# Nanobody swaps against late endosomal/lysosomal adaptor and MAPK and MTOR activator 5

Target, the Parachela protein or possibly one domain of it: MEAQLEKNIREVMNQPQVTGAMCIDRKGLCLTAKGNADSSAAGFLSEISKFANQIVSSDGDSPVVALEYSKSQILLKGGESVCTVIYKEKQQK

Starting nanobody, numbered sequentially along the chain: QVQLQESGGGLVQAGGSLRLSCAASGSSGPIDDWGWYRQAPGKQREFVAISVGTLTYVAGSVKGRFTISRDNAKNTVYLQMNSLEPEDTAVYYCNVIYDIKHYWGQGTQVTVSA

This is the structural model for those sequences.
């Protein structure tokens, strides 16, 4: 786990409405988790991200998956070596 | 607090079928993200199937034999297991994500005899 990964997660945590963040390896193991990220879900979230990649045939470009709840969302993006997970509050308008 | 109740496990001969159910209670709205995992003795828990939104996906090792489905009116997910083999013997767990929290069931034993 590299200092760059920790720096990237820290930058994500500073963005508006982000309440948690997590990185997951190719085996479904949580590498780092911040805020309200639920590391017990790492395997499940990584499988959802892998499935999304199989459905969307995009050269080298993984889709962003959004799991939507009434006041919150979880965003997933698969990468070559890690799946990135972001927990956000939705704007209320 | 979501609570999950699995049922439908048991002992079955190789080549047989079982249908597992997992009923959720305690949610104030619909559950849209369901999964099945299994764990054989001495092995790591492994992915079996997910139902997310209108989409379903099963692990390659059970493709063509297992089907995941759900009944939103009953807040229940199912795993239909056909052509069972002794290597399918495991405790089967359902899990869900609801309102950003992850929940596991207590598991139901499936035993497939030769």
């Amino acid at each position: 786990m590299e200092a760059q990964l920790e720096k990237n997660i820290r930058e994500v945590m500073n963005q508006p409405q982000v309440t948690g963040a997590m990185c997951i390896d190719r085996k479904g193991l949580c590498l780092t988790a911040k805020g309200n990220a639920d590391s017990s879900a790492a395997g499940f979230l990584s499988e959802i991200s892998k499935f999304a990649n199989q459905i969307v045939s995009s050269d080298g470009d993984s889709p962003v998956v959004a799991l939507e709840y009434s006041k919150s969302q979880i965003l997933l993006k698969g990468g070559e070596s890690v799946c990135t997970v972001i927990y956000k509050e939705k704007q209320q308008k | 607090q979501v609570q999950l109740q699995e049922s439908g496990g048991g002992l079955v001969q190789a080549g047989g079928s079982l249908r597992l159910s997992c009923a959720a209670s305690g949610s104030s709205g619909p559950i849209d993200d369901w999964g099945w995992y299994r764990q054989a003795p001495g092995k790591q828990r492994e992915f079996v199937a997910i139902s997310v939104g209108t989409l379903t996906y099963v692990a390659g090792s059970v493709k063509g034999r297992f089907t995941i489905s759900r009944d939103n009116a009953k807040n229940t997910v199912y795993l239909q297991m056909n052509s069972l083999e002794p290597e399918d013997t495991a405790v089967y767990y359902c899990n869900v994500i609801y309102d950003i929290k992850h929940y596991w069931g207590q598991g139901t034993q499936v035993t497939v005899s030769a």

Every structure and effect described here came from computational prediction, not measurement.

## Round 1: Asp33→Asn

Binding was examined for Asp33→Asn in the nanobody's CDR1, and the prediction was a gain over the starting design. Aspartate had hydrogen-bonded to target Tyr69, whereas asparagine lay against target Phe44. Binder Tyr37 also settled on Phe44, and binder Ile97 gained contact with target Ala41 and a backbone hydrogen bond to Tyr69. A neutral amide probably suited this aromatic patch better than a charge. The variant became the parent, the best design so far.

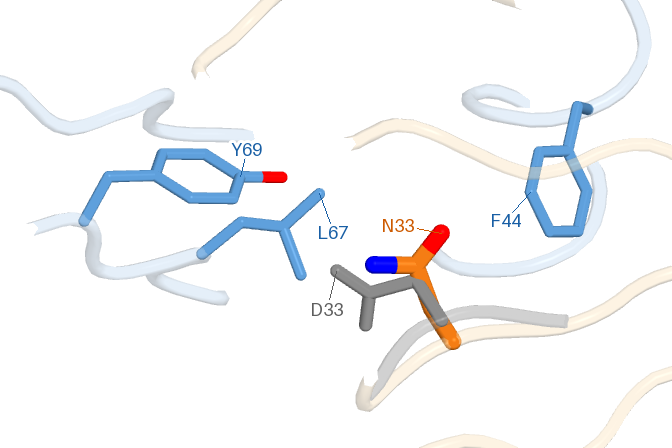
Asp33→Asn beside target Phe44, Leu67 and Tyr69, with the old side chain gray, the new one orange and target residues blue. Throughout, dashed lines are the polar contacts of just the one model drawn; the description keeps to bonds found in a majority of the models.

## Round 2: Asn33→Leu

Owing to Asn33→Leu, the modelled complex weakened. Leucine kept target Phe44 and reached Ile48 and Leu67, but binder Ile50, Val52 and Ile97 lost hold of target Phe51, Ile48 and Ala41, respectively. Its extra hydrophobic contact seemed to come at its neighbors' expense, and Asn33 stayed.

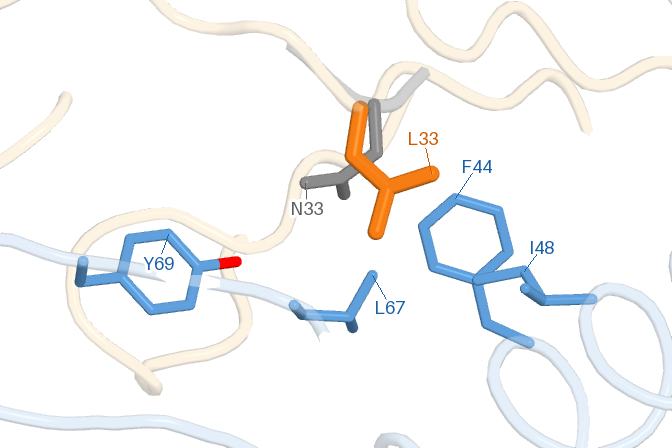
Asn33→Leu with target Phe44, Ile48, Leu67 and Tyr69.

## Round 3: Asn33→Ala

What Asn33→Ala did to predicted binding was weaken it sharply. No reliable binding arrangement emerged. A methyl group may have been too short to replace asparagine against target Phe44, so removing charge was apparently not enough.

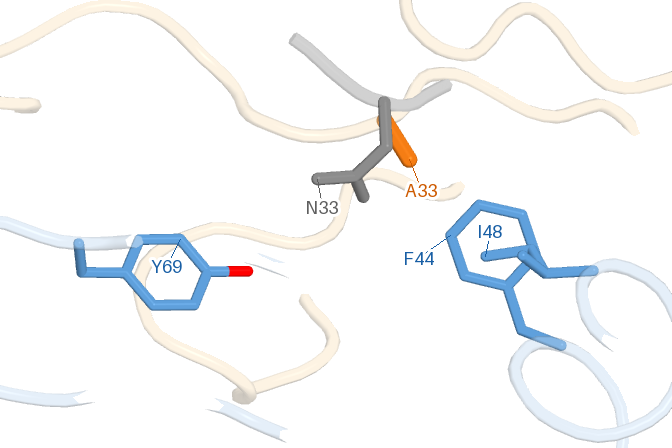
Asn33→Ala overlaid on the parent's pose, with target Phe44, Ile48 and Tyr69.

## Round 4: Asp99→Ile

The entry for Asp99→Ile, in CDR3, was strongly unfavorable for computed binding. Aspartate had only grazed target Tyr69 and Ser72, yet the isoleucine variant could not be placed with confidence. Such light contact did not explain the loss.

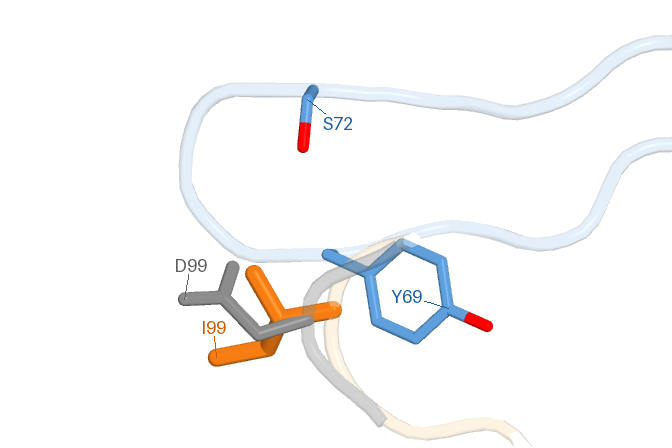
Asp99→Ile overlaid on the parent's pose, with target Tyr69 and Ser72.

## Round 5: Trp34→Val

The predicted affinity conferred by Trp34→Val trailed the parent's by far, and the docking became uncertain. This CDR1 tryptophan had hardly met target Phe44. Its large ring may instead have supported the loop from within the nanobody.

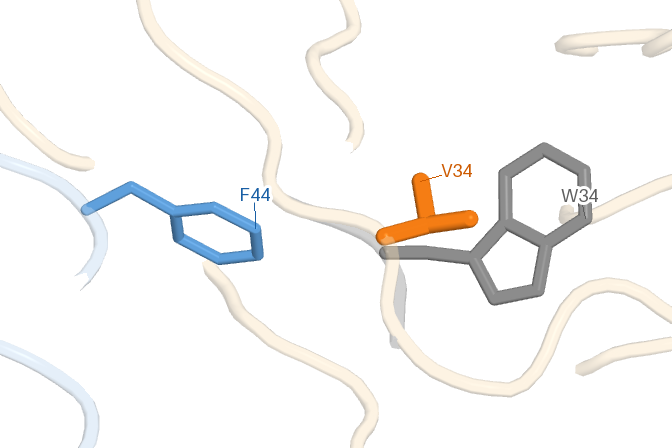
Trp34→Val overlaid on the parent's pose, with target Phe44.

## Round 6: Ile100→Ala

For Ile100→Ala in CDR3, the computed result was a large loss of binding relative to the parent. Isoleucine had nestled against target Tyr69, Ile74 and Tyr87, while alanine yielded no dependable complex. Shortening the side chain probably left that hydrophobic cluster unfilled.

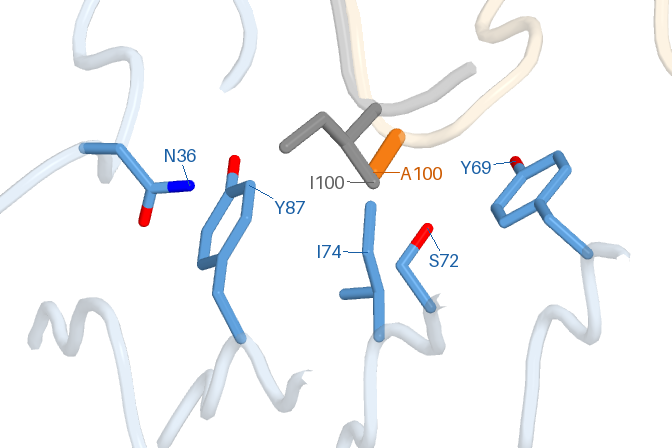
Ile100→Ala with target Asn36, Tyr69, Ser72, Ile74 and Tyr87.

## Round 7: Trp34→Met

With Trp34→Met, the modelled complex weakened severely and had no trustworthy orientation. Methionine is longer and more flexible than valine, but it too lacks a broad, rigid ring. Tryptophan's faint contact with target Phe44 explained neither loss, again suggesting a structural role.

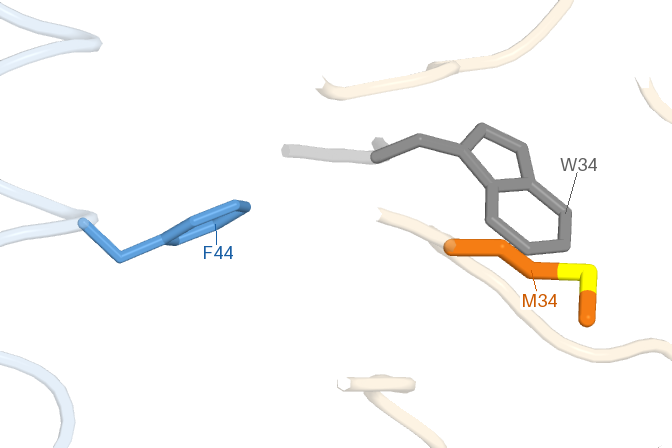
Trp34→Met with target Phe44.

## Round 8: Ile100→Phe

Ile100→Phe greatly weakened predicted binding, leaving the nanobody's placement unresolved. The ring may have been too bulky or flat for isoleucine's space among target Tyr69, Ile74 and Tyr87. Together with alanine, it suggested that this site needed a particular size and shape.

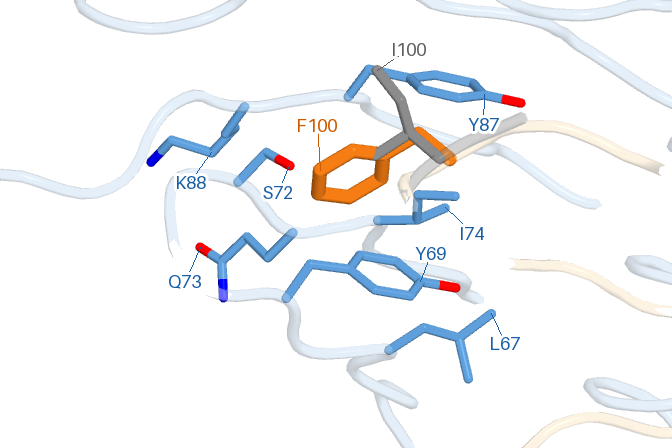
Ile100→Phe overlaid on the parent's pose, with target Leu67, Tyr69, Ile74 and Tyr87 among the residues drawn.

## Round 9: His102→Tyr

The effect of His102→Tyr, in CDR3, was unfavorable for modelled binding. Histidine had hydrogen-bonded to the target's Ser40 side chain and the backbone of Ser40 and Ala41, and through its own backbone to Asp38. Tyrosine rested on Ser40, Ala41 and Phe44 but made none of those bonds. Binder Asn95 also came off Phe44, and Ile97 off Ala41. The larger ring evidently could not make up for the polar network, so His102 stayed.

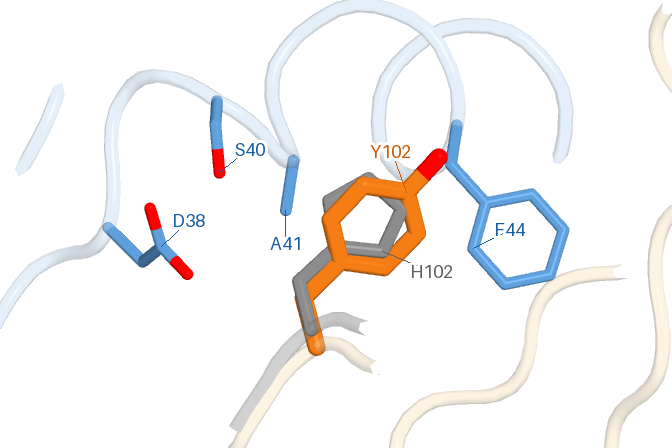
His102→Tyr with target Asp38, Ser40, Ala41 and Phe44.

## Round 10: Ile50→Leu

The expected affinity conferred by Ile50→Leu, in CDR2, exceeded the parent's. Leucine preserved isoleucine's contacts with target Phe44, Ile48 and Phe51 and added Glu47. Moving the branch farther from the backbone probably fitted this helical face better without adding bulk. The new parent carried Asp33→Asn/Ile50→Leu.

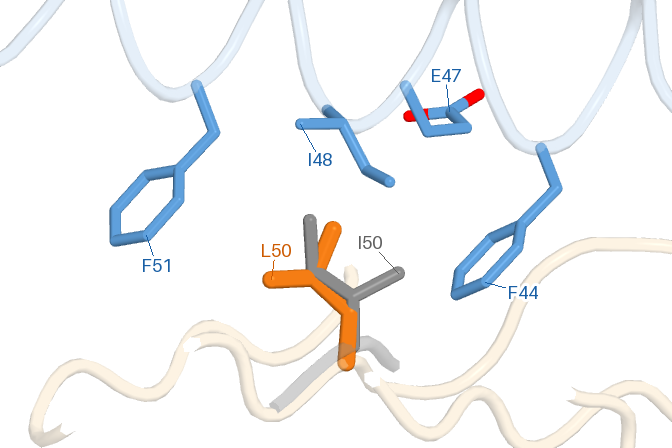
Ile50→Leu with target Phe44, Glu47, Ile48 and Phe51.

## Round 11: Asp99→Phe

Binding of the Asp99→Phe variant was predicted to fall far below the parent's. An aromatic ring might have paired with target Tyr69, which aspartate only brushed, but no convincing complex formed in the model.

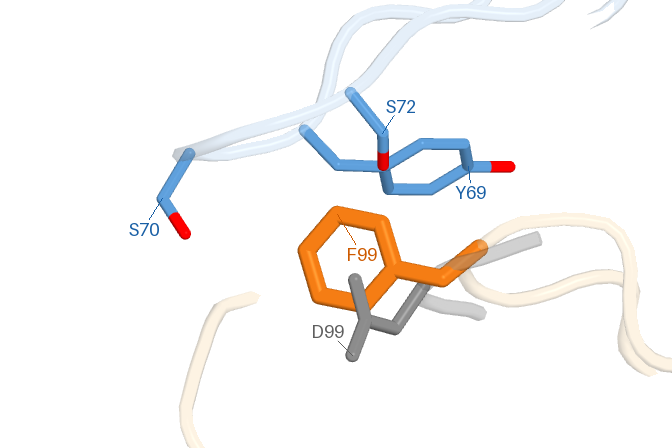
Asp99→Phe overlaid on the parent's pose, with target Tyr69, Ser70 and Ser72.

## Round 12: Asp99→Lys

Owing to Asp99→Lys, the computed complex weakened drastically and lacked a credible pose. Lysine put a long, positive side chain near target Tyr69 and Ser72. Being charged was thus not sufficient, and aspartate's shortness or negative charge may have mattered.

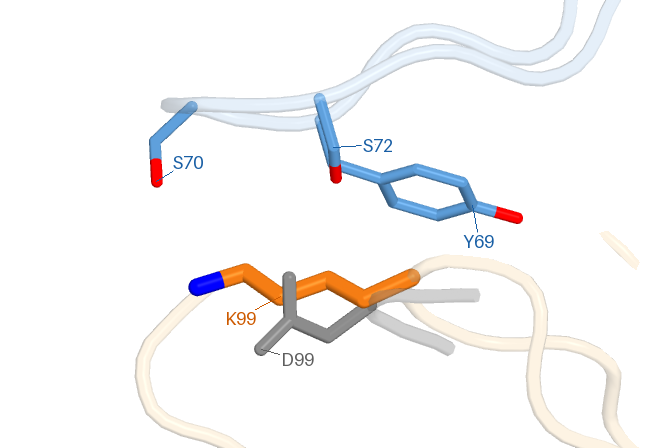
Asp99→Lys overlaid on the parent's pose, with target Tyr69, Ser70 and Ser72.

## Round 13: Leu55→Ala

Leu55→Ala, in CDR2, left predicted binding about as it was. Both side chains touched target Phe51, so leucine's extra carbons appeared to add little. The parent kept Leu55.

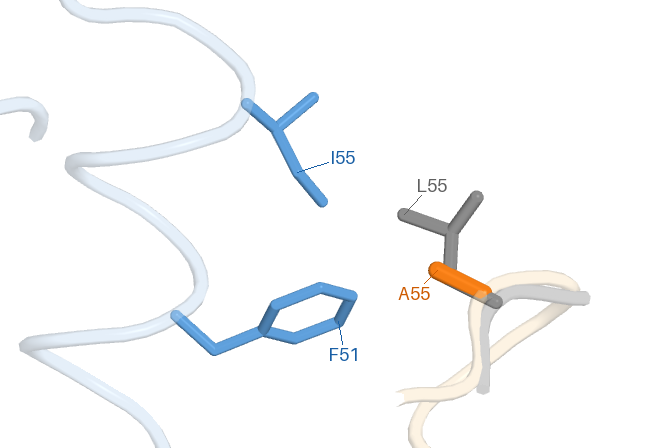
Leu55→Ala with target Phe51 and Ile55.

## Round 14: Asp99→Met

The entry for Asp99→Met was highly unfavorable for modelled binding. Even an unbranched, adaptable side chain beside target Tyr69 and Ser72 gave no secure placement, which argued against stiffness alone as the trouble with isoleucine and phenylalanine.

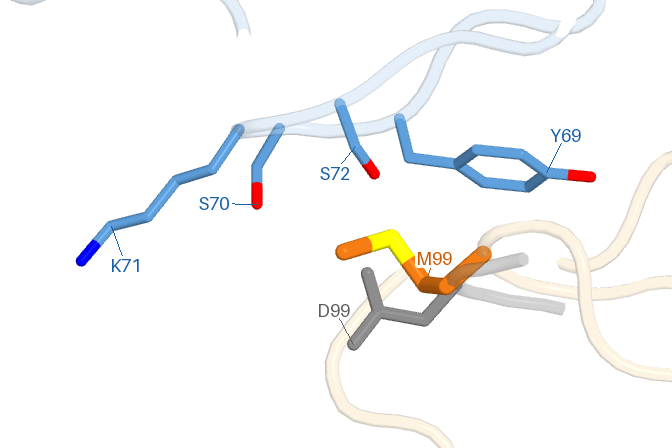
Asp99→Met overlaid on the parent's pose, with target Tyr69, Ser70, Lys71 and Ser72.

## Round 15: Asn95→Leu

The computed affinity conferred by Asn95→Leu, at the base of CDR3, trailed the parent's badly. Both residues lay against target Phe44, but the surroundings shifted. Binder Asn33 gained a hydrogen bond to target Tyr69, and binder Ile97 packed against Tyr69 while losing its backbone bond to it and its contact with Ala41. Binder His102 lost its backbone bond to target Asp38. Leucine probably displaced the loop from these anchors, and Asn95 stayed.

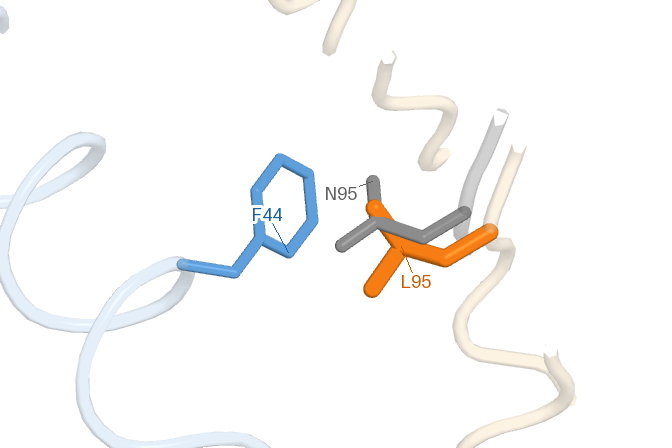
Asn95→Leu with target Phe44.

## Round 16: Gly35→Met

For Gly35→Met in CDR1, the prediction was a steep loss of binding, with no well-defined complex. Glycine had made only slight contact with target Phe44. Its lack of a side chain may have left room for that ring, which methionine would crowd.

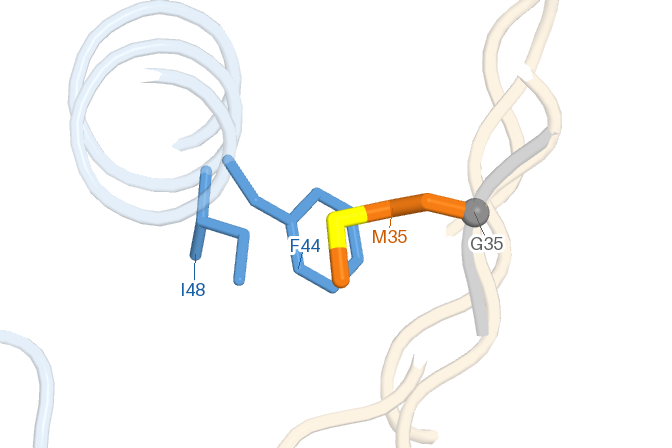
Gly35→Met overlaid on the parent's pose, with target Phe44 and Ile48.

## Round 17: Asp99→Trp

With Asp99→Trp, the predicted complex became much weaker and its geometry unreliable. Every replacement here was larger than aspartate and lacked its negative charge. A short carboxylate may have shaped the CDR3 turn or suited target Ser72, though the parent's sparse contacts could not settle this.

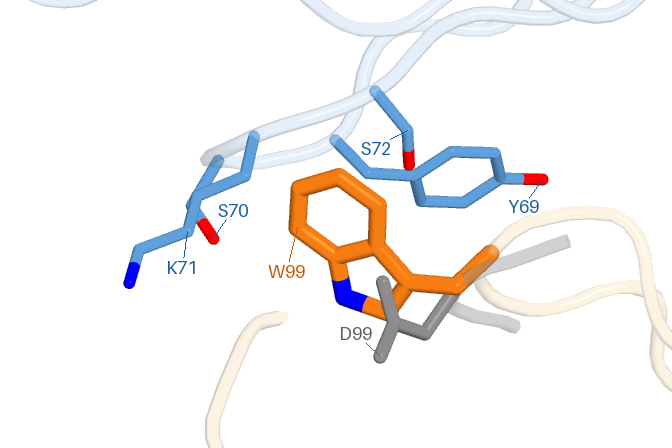
Asp99→Trp overlaid on the parent's pose, with target Tyr69, Ser70, Lys71 and Ser72.

## Round 18: Tyr98→Pro

What Tyr98→Pro did to modelled binding was strengthen it. Both residues only skimmed target Tyr69 from CDR3. Binder Asn33 gained a hydrogen bond to Tyr69, while binder Ile100 lost contact with it. That bond had also appeared with Asn95→Leu, so it was unlikely to be the whole explanation. Proline may have held the loop in a suitable bend, and the swap was kept.

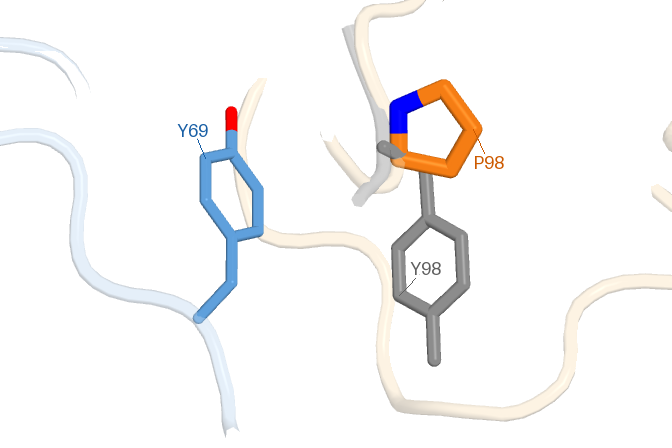
Tyr98→Pro with target Tyr69.

## The resulting design

The best design carried Asp33→Asn/Ile50→Leu/Tyr98→Pro. Its predicted binding was far better than the starting design's, although confidence in the interface was only moderate.

Final sequence: QVQLQESGGGLVQAGGSLRLSCAASGSSGPIDNWGWYRQAPGKQREFVALSVGTLTYVAGSVKGRFTISRDNAKNTVYLQMNSLEPEDTAVYYCNVIPDIKHYWGQGTQVTVSA

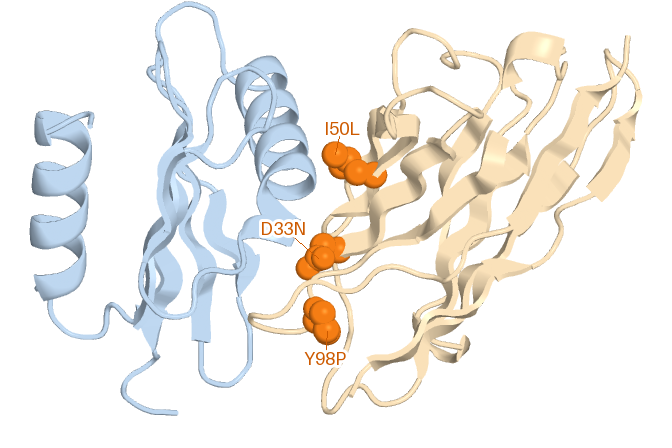
The whole final complex, with the target pale blue, the binder pale orange and the side chains that differ from the start as orange spheres.

## What the target wants

The predictions favored close coverage of the target's helical face. Target Phe44 was central, meeting binder Asn33, Tyr37, Asn95 and Ile97, with Tyr37 also hydrogen-bonding to its backbone. Neutral amides did best at binder positions 33 and 95, and glycine at 35 probably left needed room. Farther along, binder Leu50 covered target Glu47, Ile48 and Phe51, supported by Phe47, Val52 and Tyr57, which were not varied. Binder position 55 tolerated a smaller side chain.

Around CDR3, the models favored precise polar contacts and a preserved loop shape. Binder His102 bonded to target Asp38, Ser40 and Ala41, while binder Asn33 and the Ile97 backbone bonded to target Tyr69. In the final model, binder Asp99 hydrogen-bonded to target Ser72, and Ile100, preferred over both a smaller and a larger residue, rested on target Asn36 and Tyr87. Proline was favored at binder position 98.

The predictions argued against trading polar residues for hydrophobic bulk, and against assuming that lightly contacting residues were free to change. Binder Trp34, Gly35 and Asp99 had all looked marginal at the interface, yet tolerated none of the swaps tried.